# Fitting a minibinder to an alpha/beta hydrolase surface

How can a small, acidic protein settle onto a surface where aromatic and aliphatic side chains lie beside positively charged arginines? It must bury oily groups without crowding them, while leaving charges near water or a partner. That is the problem this site on an alpha/beta hydrolase fold protein from Prochlorococcus poses for a 71-residue minibinder.

Target sequence: MNQEEKKNIDTTNATKAYINEIRNQIIDNQASKLFEDLNWIQLENISSNKSDLFPTVITGKGKKILLIHGFDSCFLEYRRLIPILKKKNKLIIPDLYGFGFCPRSSGNKYGFKYLMKHLNSILNHFSNNQPIGVIGASMGGALALELARQNPKKVNKLLLLSPAGLGGKNPKIPWPFNHLGAFFLSRPFVRRGLCKQAFADPTNSVGPAEEQIASIHLKVPGWQSSLADFAADGGVSGCALPKPTQPLKIILGKYDRIIPKNEKEETYRNYNSNIEIALNSGHLPHLEEPKLVADAWGQLKK

Starting binder sequence: MLFDFDFDDFDDDFFDDFSDIDFDDMDEEEEEAFAALFFKAFLRYSGDYDYDEDEDDDEALDKFLRRYSLF

All structures and effects on binding here come from a model's assessment of the interface, so they are computed rather than measured. Each mutant is made from, and compared with, the best design so far, called the baseline.

## The binder's third helix and its neighbour

What happens when binder serine 69, in the third helix, is changed to alanine?

Result: Predicted binding is essentially unchanged. The swap removes a hydroxyl, but neither version is placed reliably on the target, so there are no contacts to compare. The starting design remains the baseline.

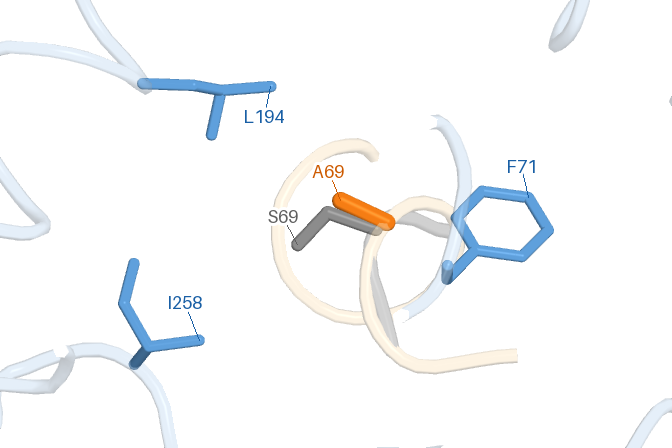
Serine 69 to alanine near target Phe71, Leu194 and Ile258, with the old side chain in gray, the new one in orange and target residues in blue. Each close-up shows one of several predicted models, with close polar atoms joined by dashes; a bond that most other predictions lack is treated as absent in the text.

How does the binder fare with phenylalanine 42 to arginine in the second helix, plus leucine 70 to valine in the third?

Result: The mutant scores below the baseline and is dropped. One swap trades a ring for a charge, and the other shortens an aliphatic side chain. The binding mode is still uncertain, and neither swap can be blamed alone.

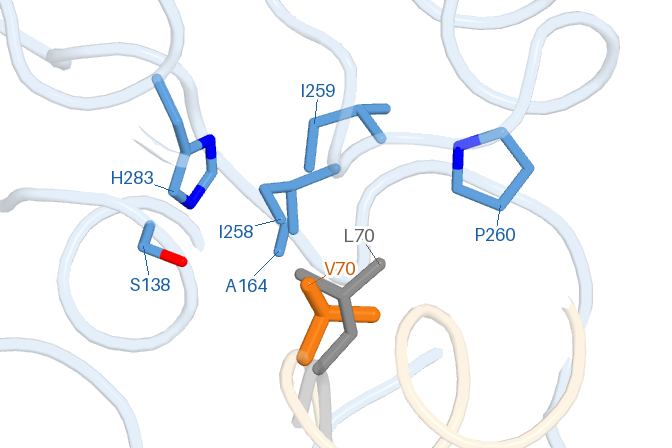
Leucine 70 to valine, with target residues including Ile258, Ile259 and Pro260.

What follows from changing binder tyrosine 68 to tryptophan, in the third helix?

Result: The swap is expected to enhance affinity and joins the baseline. The binder now takes a defined position, with Trp68 against target Phe71, Gly181, Ala182, Leu185, Leu227 and Ala231. The larger indole ring probably fills this nonpolar pocket better than tyrosine, with no hydroxyl to bury.

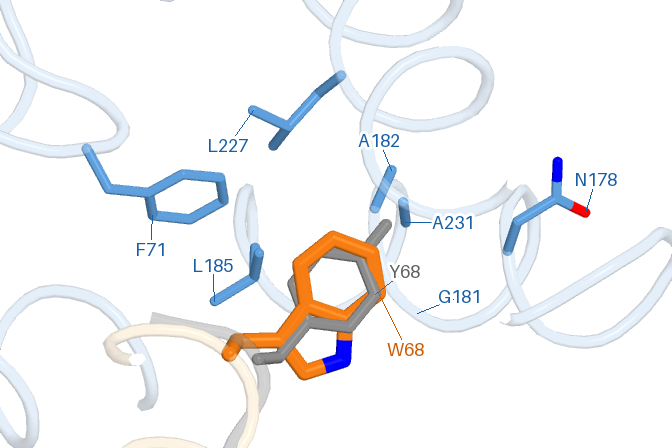
Tyrosine 68 to tryptophan, among target residues including Phe71, Ala182, Leu185 and Leu227.

And if the same position goes from tryptophan 68 to arginine?

Result: Predicted binding is greatly reduced. The pocket contacts of Trp68 give way to an uncertain placement of the whole binder. Arginine is long, but its charge and flexibility likely suit these oily walls poorly. Trp68 stays.

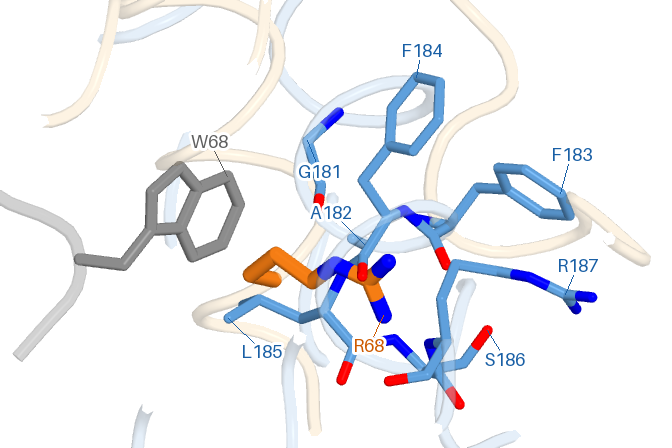
Tryptophan 68 to arginine, overlaid on the earlier design's pose, with target Gly181 through Arg187.

## Side chains across the three helices

What is the effect of phenylalanine 34 to tyrosine in the binder's second helix?

Result: This mutant scores below the baseline. Phe34 rests against target Phe184, whereas Tyr34 only grazes it. The added hydroxyl may shift the ring away from a favorable aromatic contact, and Phe34 is retained.

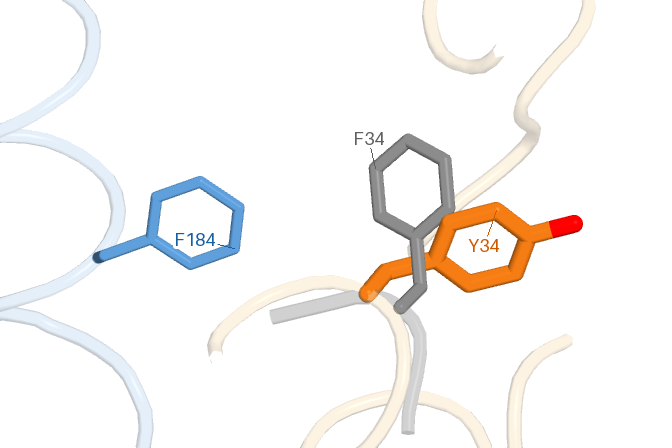
Phenylalanine 34 to tyrosine beside target Phe184.

What does leucine 70 to phenylalanine do in the binder's third helix?

Result: It is expected to reduce affinity. Leu70 touches target Pro260 and makes a backbone hydrogen bond to target Asn170, while the mutant has no dependable placement. A rigid ring may be too bulky here, so leucine stays.

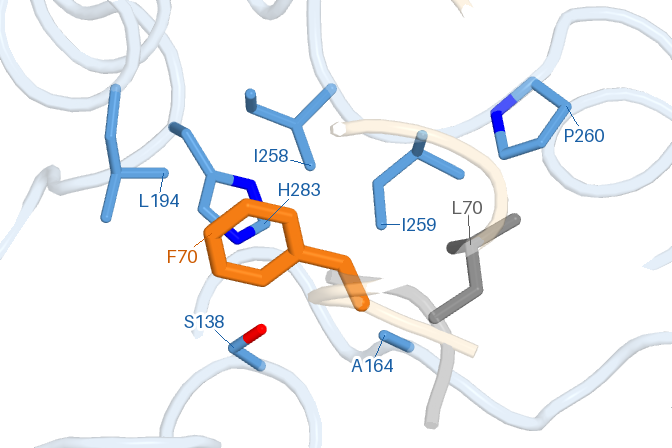
Leucine 70 to phenylalanine, with target residues including Ile258, Pro260 and His283.

How does serine 19 to methionine, in the binder's first helix, compare?

Result: Predicted binding is greatly improved, and Met19 is carried forward. Neither side chain keeps a consistent contact with the target, so direct packing does not explain the gain. Elsewhere, binder Phe7 and Phe10 now reach target Leu180, while binder Phe64 leaves target Leu185. Methionine favors helices more than serine does and may help position the nearby aromatic residues.

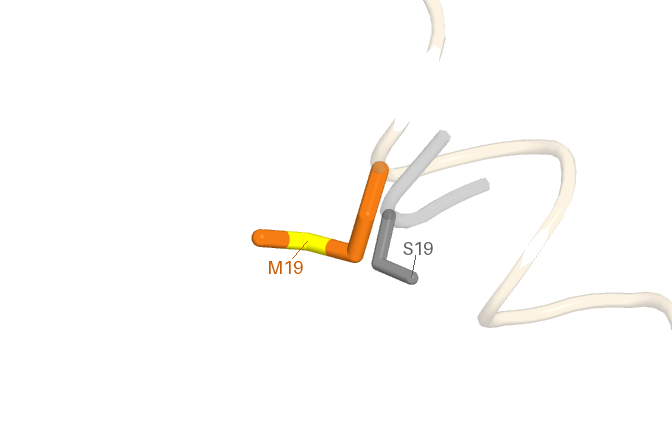
Serine 19 to methionine, with no target residue near enough to draw.

## The binder's C-terminal tip

What comes of pairing arginine 67 to histidine with phenylalanine 71 to leucine, at the end of the binder chain?

Result: The mutant scores above the baseline, and both swaps are kept. Arg67 lay against target Pro171 and hydrogen-bonded to its backbone, whereas His67 merely brushes target Ile173. Binder Leu71 preserves the packing with target Phe71, Ile173 and Ala231 and the backbone hydrogen bond with Val236, but gives up Phe230, Gly234 and Gly235.

Nearby, binder Arg66 gains a hydrogen bond to the backbone of target Arg257, and Trp68 exchanges target Phe71 for Ile173 and Asn178. Smaller side chains may let the tip settle better, although neither swap can take the credit alone.

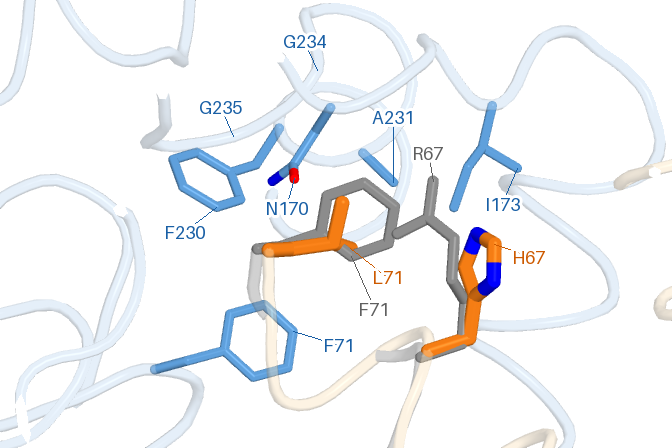
Arginine 67 to histidine and phenylalanine 71 to leucine, with target residues including Phe71, Ile173 and Ala231.

## The second helix and the target's aromatic face

What happens with phenylalanine 38 to methionine in the binder's second helix, together with serine 69 to alanine?

Result: Predicted binding is sharply reduced, and neither swap is kept. Phe38 covers target Phe177, Leu180, Gly181 and Phe184, but methionine retains only Leu180 and Phe184. Ala69 still skims target Leu194 and Ile258 while losing serine's faint contacts with Phe71 and Gln197.

Other contacts shift too: binder Phe10 trades target Leu180 for Trp175, and binder Ala35 leaves target Phe189. Losing the broad ring is a plausible cause, but the earlier neutral result for Ala69 came without a defined pose and does not clear it here.

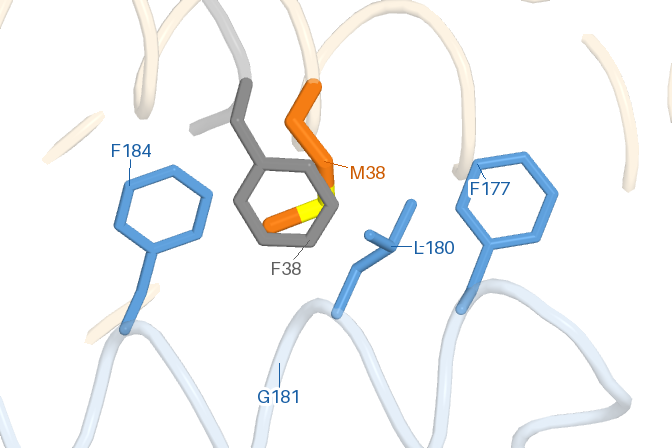
Phenylalanine 38 to methionine against target Phe177, Leu180, Gly181 and Phe184.

How does the same helix respond to glutamate 31 to valine?

Result: The mutant scores far below the baseline. Glu31 forms a salt bridge with target Arg187 and lies against both it and Phe189. Valine touches target Phe184 and Arg187 but cannot pair with the charge. Binder Phe7 also loses target Leu180 and Phe184, and binder Phe10 loses Pro176. The salt bridge may help align the wider interface, and Glu31 stays.

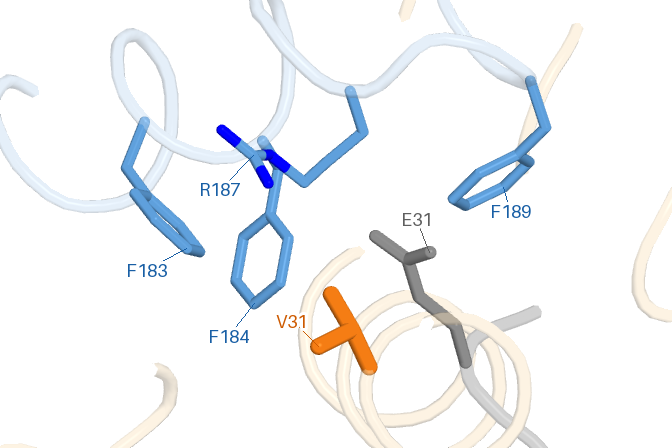
Glutamate 31 to valine near target Phe183, Phe184, Arg187 and Phe189.

What if binder glutamate 32 to lysine accompanies phenylalanine 38 to methionine?

Result: The pair is expected to reduce affinity substantially and is discarded. Lys32 contacts target Phe189 as glutamate did, while Met38 again loses target Phe177 and Gly181. Binder Leu71 gains target Gly235, but binder Phe7 and Phe10 both leave Leu180. The two Met38 mutants cast suspicion on the missing ring, although neither isolates it and the charge reversal may also matter.

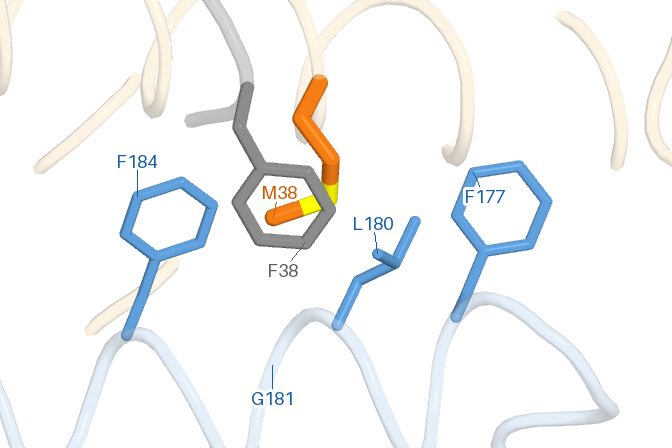
Phenylalanine 38 to methionine, with target Phe177, Leu180, Gly181 and Phe184.

## The flanks of the interface

What is the outcome of phenylalanine 15 to tyrosine in the binder's first helix, plus alanine 41 to glycine in the second?

Result: Predicted binding is reduced, so the baseline stands. Phe15 sits against target Trp175 and Pro176, whereas Tyr15 keeps Trp175 and moves to His179 and Leu180. Residue 41 only skims target Phe177 in either form. Binder Phe7 and Phe10 change partners too, and the cost cannot be assigned to one swap.

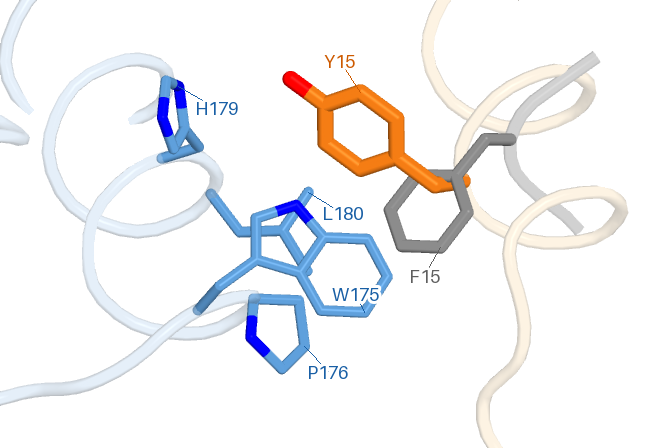
Phenylalanine 15 to tyrosine near target Trp175, Pro176, His179 and Leu180.

Where does binder leucine 70 to serine leave the design?

Result: Predicted binding is about the same, and the baseline keeps leucine. Serine loses the packing with target Ile258, Ile259 and Pro260 yet preserves the backbone hydrogen bond to Asn170. Taken with the phenylalanine mutant, this suggests that side-chain packing here is dispensable while extra bulk is costly.

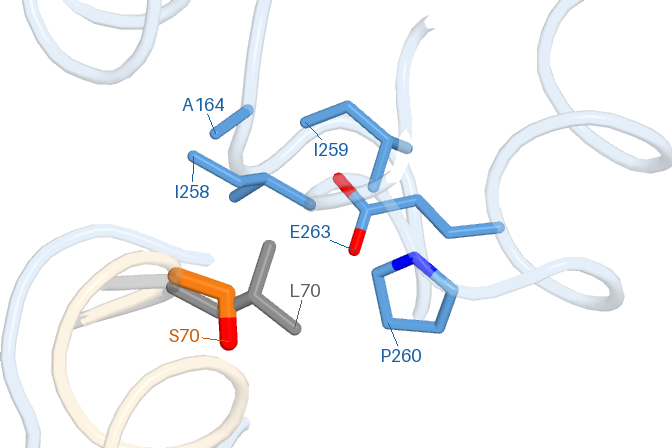
Leucine 70 to serine, with target residues including Ile258, Ile259 and Pro260.

What does binder alanine 41 to glycine do by itself?

Result: It scores below the baseline and is not adopted. Both residues make only glancing contact with target Phe177. Elsewhere, binder Phe15 gains target Leu180, and binder Phe7 loses target Phe184. Glycine may loosen the second helix, which could also account for some of the decline when it was paired with Tyr15.

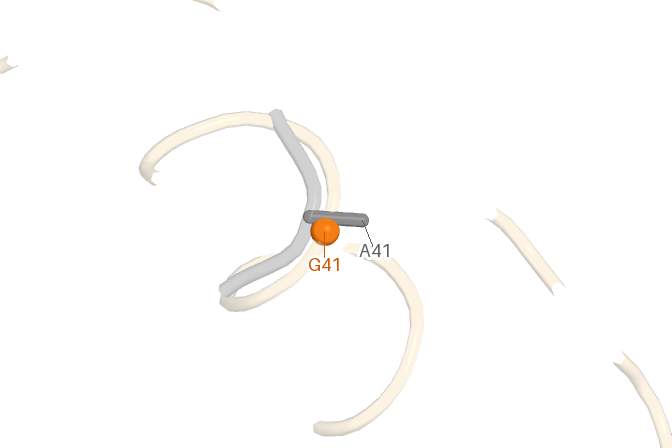
Alanine 41 to glycine, with no target residue close enough to show.

## The interface as a whole

The best design scores far above the start and has a confidently predicted interface. It carries serine 19 to methionine, arginine 67 to histidine, tyrosine 68 to tryptophan and phenylalanine 71 to leucine.

Final binder sequence: MLFDFDFDDFDDDFFDDFMDIDFDDMDEEEEEAFAALFFKAFLRYSGDYDYDEDEDDDEALDKFLRHWSLL

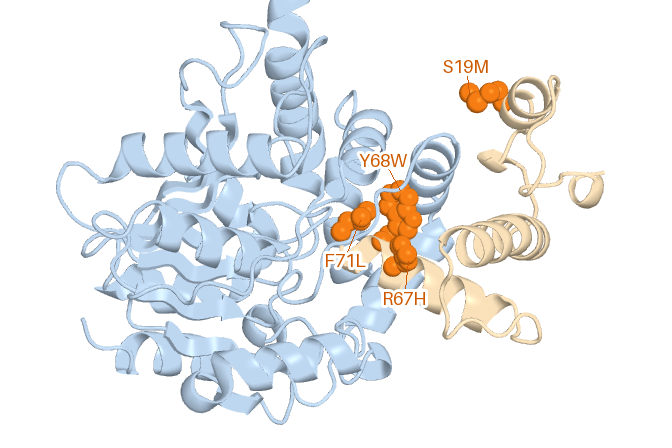
The final complex, with the target in pale blue, the binder in pale orange and side chains that differ from the start as orange spheres.

The predictions favor a large aromatic anchor, binder Trp68, in the pocket around target Ala182, Leu227 and Ala231. Along the second helix, they favor Phe34 and probably Phe38 against the aromatic face around target Phe184, with acidic Glu31 paired to target Arg187. Binder Met19 and Ala41 seem to help indirectly, perhaps by steadying helices, and His67 and Leu71 are favored as a pair. Position 70 accepts leucine or serine with its backbone hydrogen bond intact.

The predictions disfavor arginine in the anchor pocket, a hydroxyl on the ring at 34, loss of the salt bridge at 31, a bulky ring at 70 and glycine at 41.